# Editing a minibinder against a type I restriction-modification specificity subunit

The target was the type I restriction-modification system specificity subunit S from Secundilactobacillus.

Target sequence: MYLFKGHVWEQRKLSELSKIFDSARISNSLWTNKGVPYLRSSDINTESRQDVLNISLELFQKLDKQTGSPKQGDLLIVSGGTPKSVGLTFYKDDNSPIYVQGGAILYAQTSKSSIVDGNFLHFEFLTRRLRKYVHDVMTGISIRHFTVDPVSKTSITFPSITEQQNISGLFDYLDSAIAHHQRELFSRKIMGIKIY

Starting binder sequence: MSEEERRENEKYREQGKRVFRSMLESSEDPELKRMARILLELIDRVDPDEIFTEEFAEELEEAIEEIETLSERTRRAMLLLVRKLRRILRRR

Computed backbone of the complex, before any changes:
């Protein structure tokens, strides 16, 4: 129902749109060089994953039964880290298994939501307003926290699920175009280093 | 142009077409549908060896500015990306 201009967007708290999960914390003694990736906050939005920790497939299967794990279509949310990293998100767009460090990365089970798309939510967290909200509510001094309670209370503005997918598809297309042109520009610069 | 580069360019063209067709068929916003229609026509006229043109990016920026039903946050985020793309294209 409109009071002003006709807009179809709703506004609700994230917890009303998707379940939010934490995970188990895994002892250093169980980390491995190969297996299922075990993501920490420092692994989100890095250029390289050369030092990504792993856990054994057997341990992952046990943890998955006990706590669940992020699935294709879910949104990872950095809940513990540096002031710059807290509130960063990662949309899980494939079905490869991963586990995430409890207390450092939460995930929203958007893959099972009929109301909010995880990729759309990823782009909403990039907005200035949501980045400001995260900084306003995060706690701690050197290590900062954006825990389940403030994550749950995040105000999300959204259209229908189909329109969310249209909008996030456009963002994906733009991101792909930017990444491609940056690679092409870099390649041409390398090839032309001695032209002048 | 290498065969790999040519194949990648066509992939981006097809990705764009899929997005714009979905908007045209299913969007609740008549301005998003109008944008999609314009961009579908424009993307078919782009040289196969080009992924994105300045003309295409300019049309996209203008259309995003005119979409009244987008939240201000979403519009600003889209415009930031398009403007970044335009800056990259101007360097070429």
């Amino acid at each position: 129902m409109y009071l002003f201009k006709g807009h179809v967007w709703e506004q609700r708290k994230l917890s009303e749109l998707s379940k939010i999960f934490d995970s188990a914390r895994i002892s250093n003694s169980l980390w491995t060089n190969k297996g299922v990736p075990y993501l920490r906050s420092s692994d989100i939005n890095t250029e390289s994953r050369q030092d990504v920790l792993n856990i054994s497939l057997e341990l992952f299967q046990k943890l998955d039964k006990q706590t669940g794990s992020p699935k294709q279509g879910d949104l990872l949310i950095v809940s513990g880290g540096t002031p710059k990293s807290v509130g960063l998100t990662f949309y899980k767009d494939d079905n490869s298994p991963i586990y995430v460090q409890g207390g450092a990365i939460l995930y929203a089970q958007t893959s099972k939501s009929s109301i909010v798309d995880g990729n759309f939510l990823h782009f909403e967290f990039l907005t200035r307003r949501l980045r400001k909200y995260v900084h306003d509510v995060m706690t701690g001094i050197s290590i900062r926290h954006f825990t389940v309670d403030p994550v749950s209370k995040t105000s999300i503005t959204f259209p229908s699920i189909t329109e969310q997918q249209n909008i996030s598809g456009l963002f994906d297309y733009l991101d792909s175009a930017i990444a491609h042109h940056q690679r092409e520009l870099f390649s041409r610069k390398i090839m032309g280093i001695k032209i002048y | 142009m290498s065969e790999e580069e040519r194949r990648e360019n066509e992939k981006y063209r097809e990705q764009g077409k899929r997005v714009f067709r979905s908007m045209l068929e299913s969007s609740e916003d008549p301005e998003l549908k109008r944008m999609a229609r314009i961009l579908l026509e424009l993307i078919d006229r782009v040289d196969p060896d080009e992924i994105f043109t300045e003309e295409f990016a300019e049309e996209l920026e203008e259309a995003i500015e005119e979409i009244e039903t987008l939240s201000e946050r979403t519009r600003r985020a889209m415009l930031l990306l398009v403007r970044k793309l335009r800056r990259i294209l101007r360097r070429r």

All structures and effects described here were computed, not measured in the laboratory.

## The binder's C-terminal end

The first mutant changed Ile88 to Thr and Leu89 to Pro, and its predicted affinity was lower than that of the starting design. In the binder's fourth helix, Ile88 had rested against target His181 and Gln182, and Leu89 against His181. Neither replacement held a lasting contact, the binder shifted, and its distant Arg73 lost a salt bridge to target Glu124. Proline tends to disrupt helices and threonine offers less nonpolar surface, so either edit could have been responsible.

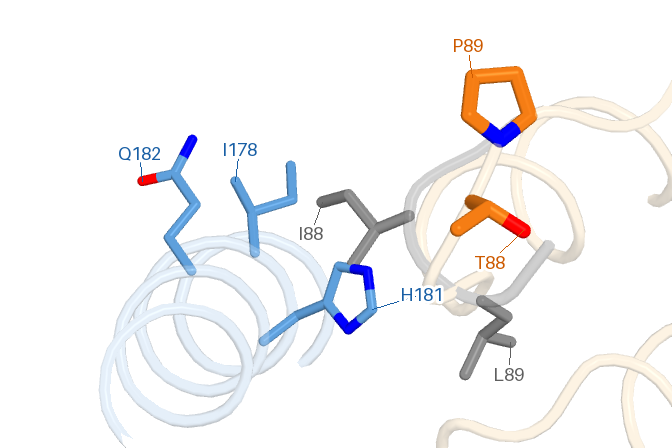
Ile88 to Thr and Leu89 to Pro near target Ile178, His181 and Gln182, with old side chains in gray, new ones in orange and target residues in blue. In every panel, a dashed line is a polar contact in that particular model; the text goes by what most predictions agree on, which may be fewer bonds.

## The first and second helices

Changing Asn9 to Tyr was predicted to impair binding severely relative to the starting design. Asn9, in the binder's first helix, had only grazed target His180, yet the mutant could not be placed reliably on the target. The aromatic ring may have been too bulky, though so slight a contact did little to explain the loss.

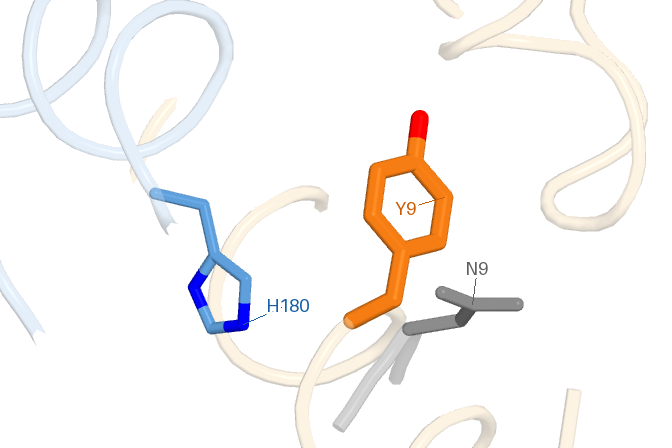
Asn9 to Tyr beside target His180.

The Ser22 to Met mutant scored far below the starting design. Further along the first helix, Ser22 had formed a hydrogen bond with target Asn166, and with methionine no dependable binding arrangement emerged. A long nonpolar side chain probably could not stand in for a small hydroxyl against this amide.

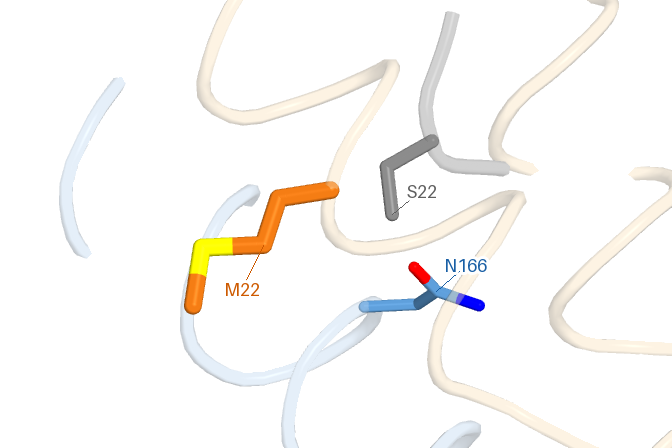
Ser22 to Met near target Asn166, with the mutant overlaid on the earlier design's pose.

With Leu32 changed to Met, predicted affinity was much higher, and this mutant became the running best. Leu32, in the binder's second helix, had lightly touched target Glu163. Methionine brushed both Glu163 and Ile167, while binder Glu28 gained a contact with target Gly6. The flexible side chain may have let this edge of the interface settle, but these modest changes did not fully account for the gain.

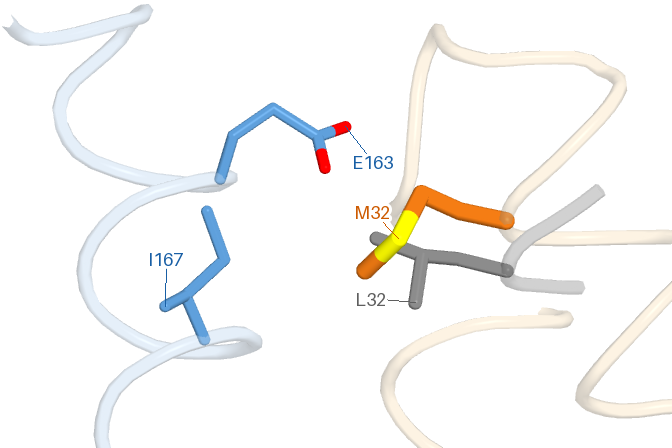
Leu32 to Met beside target Glu163 and Ile167.

## Along the target's long helix

A mutant combining Ser26 to Tyr with Phe52 to Gln was expected to be a far weaker binder than the running best. Ser26, in the binder's first helix, had hydrogen-bonded to target Asn166, and the loop residue Phe52 had lain against target Ala177 and His181. The modelled complex was too uncertain to reveal new contacts. Crowding at a small polar site and loss of aromatic packing were both plausible causes.

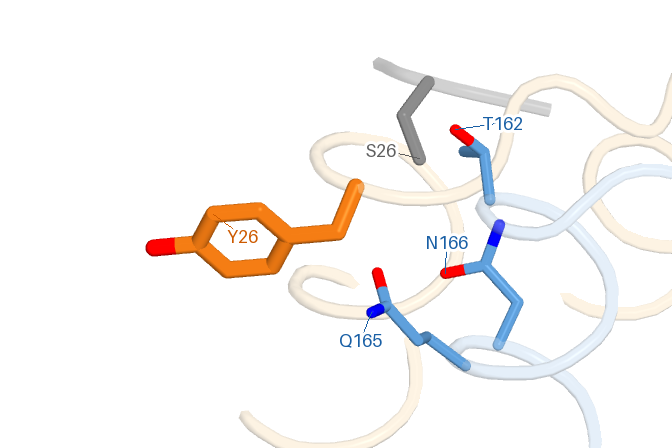
Ser26 to Tyr near target Thr162, Gln165 and Asn166, with the mutant overlaid on the earlier design's pose.

The edit Thr74 to Ser gave a much lower predicted affinity than the running best. From the fourth helix, Thr74 had nestled against target Trp9 and Phe171, whereas serine found no stable partner. The binder moved, its Phe20 left target Leu170, and its Asp29 came near the similarly charged target Glu163. Serine lacks only a methyl group relative to threonine, which suggested that this group helped seat the binder against the aromatic rings.

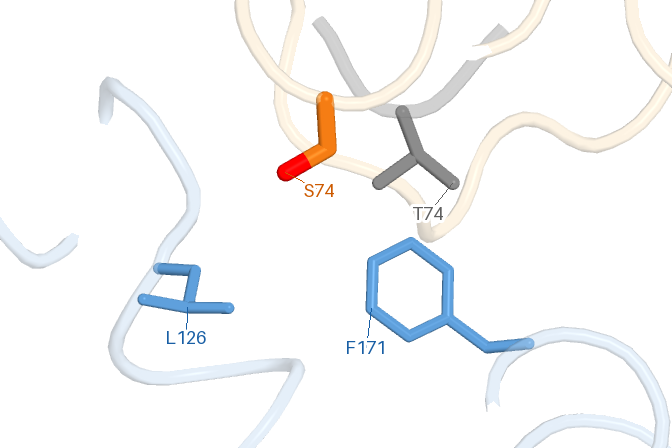
Thr74 to Ser near target Leu126 and Phe171, with the old binder overlaid on the new pose.

One helical turn away, Ala77 to Asp was predicted to impair binding. Alanine had touched target Thr127 and Phe171, and aspartate kept only Phe171. The likely cost was placing a charged group, which prefers water, against a largely nonpolar surface.

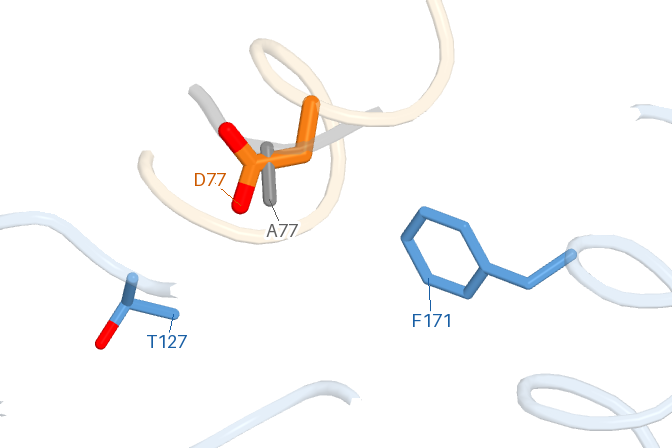
Ala77 to Asp beside target Thr127 and Phe171.

Together, Tyr12 to Trp and Leu85 to Met scored far below the running best. In the first helix, Tyr12 had hydrogen-bonded to target Tyr173 and packed against it and Ala177, while tryptophan merely skimmed those residues and Ser176. In the fourth helix, Leu85 had contacted target Ala177 and Ile178, but methionine retained only Ile178. Both sites appeared to fit more loosely, and their contributions could not be separated.

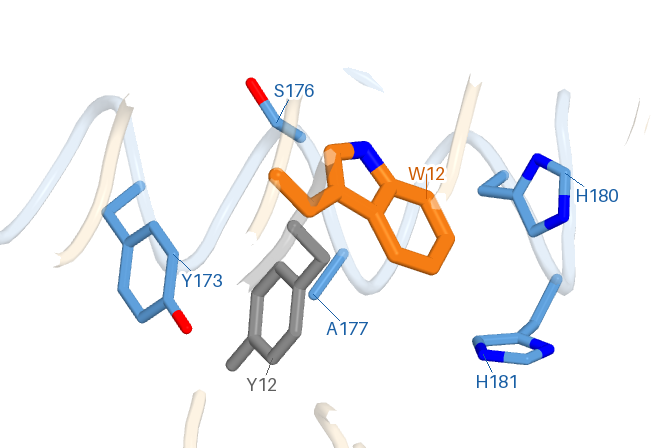
Tyr12 to Trp near target Tyr173, Ser176, Ala177, His180 and His181.

## The loop after the first helix

Changing Glu28 to Ile left predicted affinity far lower than that of the running best. This binder glutamate had lain along target Lys5 and Gly6 and hydrogen-bonded to the Gly6 backbone. Isoleucine contacted target Gly6 and His7 and preserved a backbone hydrogen bond to Glu163, but lost the bond to Gly6. A wholly nonpolar side chain may have been a poor match for the polar groups of the target's N-terminal loop.

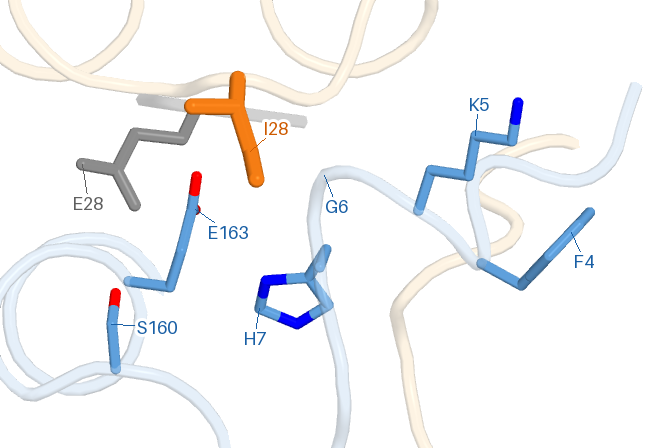
Glu28 to Ile among target Phe4, Lys5, Gly6, His7, Ser160 and Glu163.

## The surface around target Thr127 and Phe171

The edit Arg73 to Ser was predicted to improve binding, and it joined Met32 in the running best. Arg73, in the fourth helix, had made a salt bridge with target Glu124, a hydrogen bond to the Ser155 backbone, and contacts with Thr127, Arg129 and Leu130. However, it had also held its positive charge close to target Arg129. Serine stayed against Thr127 and hydrogen-bonded to Arg129, while binder Arg92 gained a salt bridge with target Glu184. Relief of repulsion may have outweighed the lost contacts.

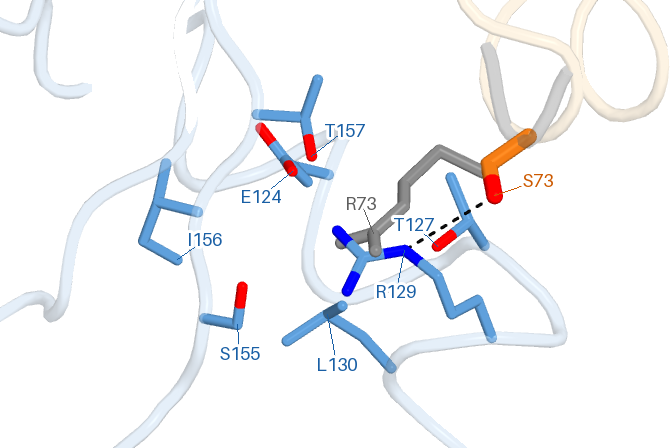
Arg73 to Ser with nearby target residues, including Glu124, Thr127, Arg129 and Ser155.

The mutant pairing Glu8 to Val with Ala77 to Leu scored above the running best, and both edits were carried forward. In the first helix, valine packed against target His180, which glutamate had scarcely reached. Alanine at binder position 77 had been touching only target Phe171, whereas leucine also reached Phe123, Leu126 and Thr127. Better filling of this hydrophobic patch was an attractive explanation, although neither edit was tested alone.

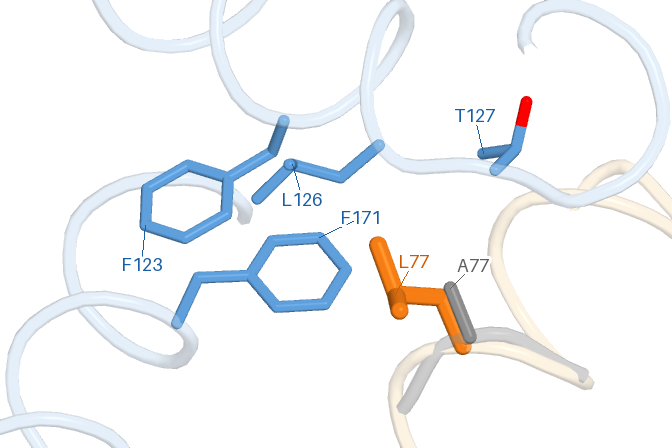
Ala77 to Leu among target Phe123, Leu126, Thr127 and Phe171.

Changing Leu81 to Lys left predicted affinity about the same, so the edit was not kept. Leu81, in the fourth helix, had contacted target Phe171, Leu174 and Ile178. Lysine retained Phe171 and Leu174, gave up Ile178, reached Phe123 and formed a salt bridge with Asp175. Its hydrocarbon stem apparently replaced much of leucine's packing, while the salt bridge may only have repaid the cost of partly burying a charge.

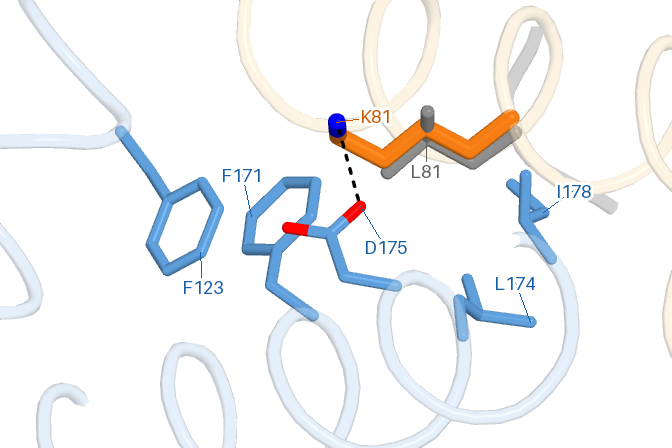
Leu81 to Lys among target Phe123, Phe171, Leu174, Asp175 and Ile178.

With Tyr12 changed to His and Leu77 to Phe, the design was expected to be a much weaker binder. In the running best, Tyr12 had only brushed target Tyr173; histidine made a backbone hydrogen bond to it and contacted Ala177. Phenylalanine lost target Leu126 but added Trp9, Phe120, Glu124 and Ile167. The binder shifted, and its Gln15 lost a hydrogen bond to target Ser176. The larger ring may have pushed the binder out of register despite making more contacts, though the histidine could also have contributed.

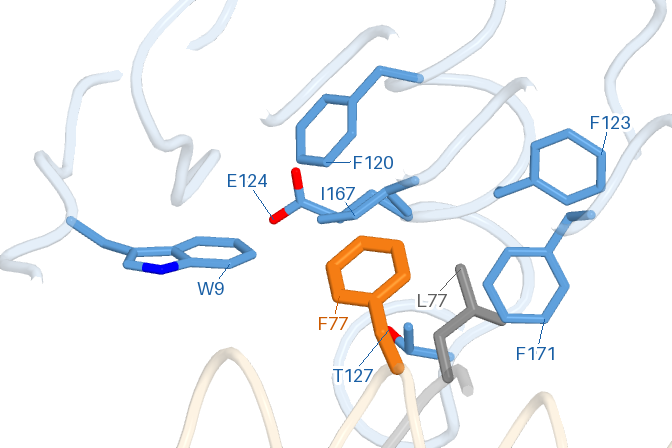
Leu77 to Phe near target Trp9, Phe120, Phe123, Glu124, Thr127, Ile167 and Phe171, with the old binder overlaid on the new pose.

## The rim and the hydrophobic center

A mutant carrying Glu28 to Thr and Leu80 to Arg scored about level with the running best and was not retained. By then, binder Glu28 held only its backbone hydrogen bond to target Glu163, which threonine kept while adding another to His7. In the fourth helix, Leu80 had lacked a consistent partner. Arginine there hydrogen-bonded to the backbone of target Leu126 but lay against the positively charged Arg128, so gains and costs may have cancelled.

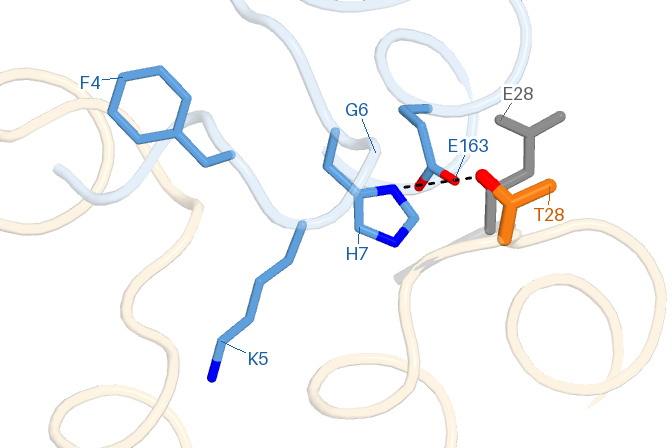
Glu28 to Thr near target Phe4, Lys5, Gly6, His7 and Glu163.

Combining Met23 to Ile with Leu81 to Lys made little difference to predicted affinity, and the running best stood. Met23, in the first helix, had touched target Asn166 and Leu170, while isoleucine reached only Asn166. Binder Met35 picked up a contact with Leu170, perhaps compensating. Lys81 again paired with target Asp175, and because that edit had been neutral alone, the isoleucine also seemed tolerated.

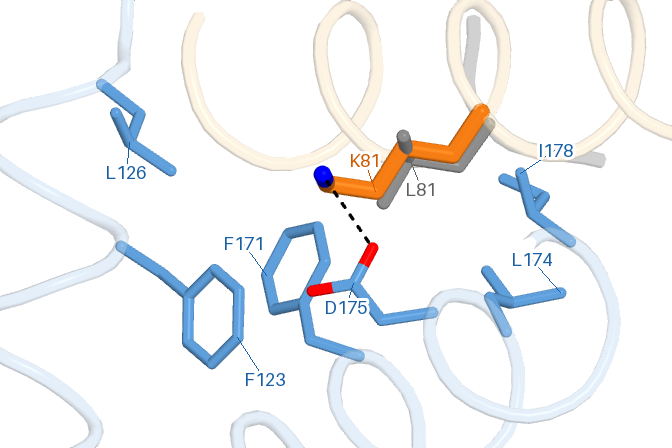
Leu81 to Lys near target Phe123, Leu126, Phe171, Leu174, Asp175 and Ile178.

## The whole interface

The best design overall carried Glu8 to Val, Leu32 to Met, Arg73 to Ser and Ala77 to Leu, and its predicted affinity was far higher than that of the starting design.

Final binder sequence: MSEEERRVNEKYREQGKRVFRSMLESSEDPEMKRMARILLELIDRVDPDEIFTEEFAEELEEAIEEIETLSESTRRLMLLLVRKLRRILRRR

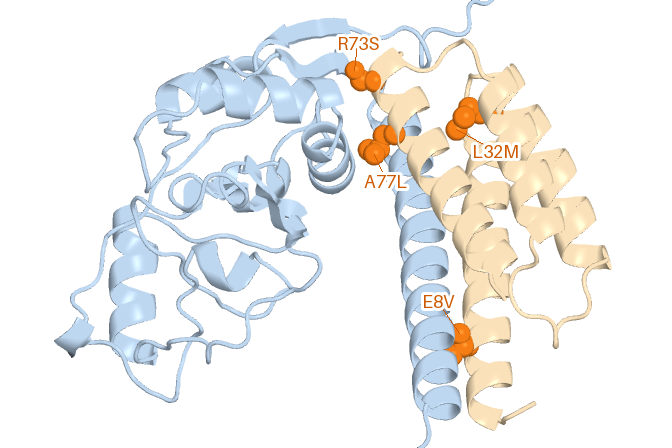
The final complex, with the target in pale blue, the binder in pale orange and side chains that differ from the start as orange spheres.

The predictions favored a binder that covered target Ile167, Leu170, Phe171, Leu174 and Ile178 with nonpolar side chains, notably its own Phe20, Leu77, Met78, Leu81 and Leu85. Binder Phe52, Ile88 and Leu89 extended this packing to target His181. Threonine was strongly preferred to serine at binder position 74, and methionine to leucine at 32. Small polar residues suited positions 22 and 26, opposite target Asn166, and position 73, near target Arg129. Binder Val8 and Leu77 were favored as a pair, and position 81 accepted lysine beside target Asp175.

The predictions argued against tyrosine at binder position 9, methionine at 22, isoleucine at 28, arginine at 73 and aspartate at 77. Less certainly, because the edits came in pairs, they also disfavored aromatic rings at 26 or 77, replacement of Tyr12, Phe52 or Leu85, and polar or helix-breaking residues at 88 and 89.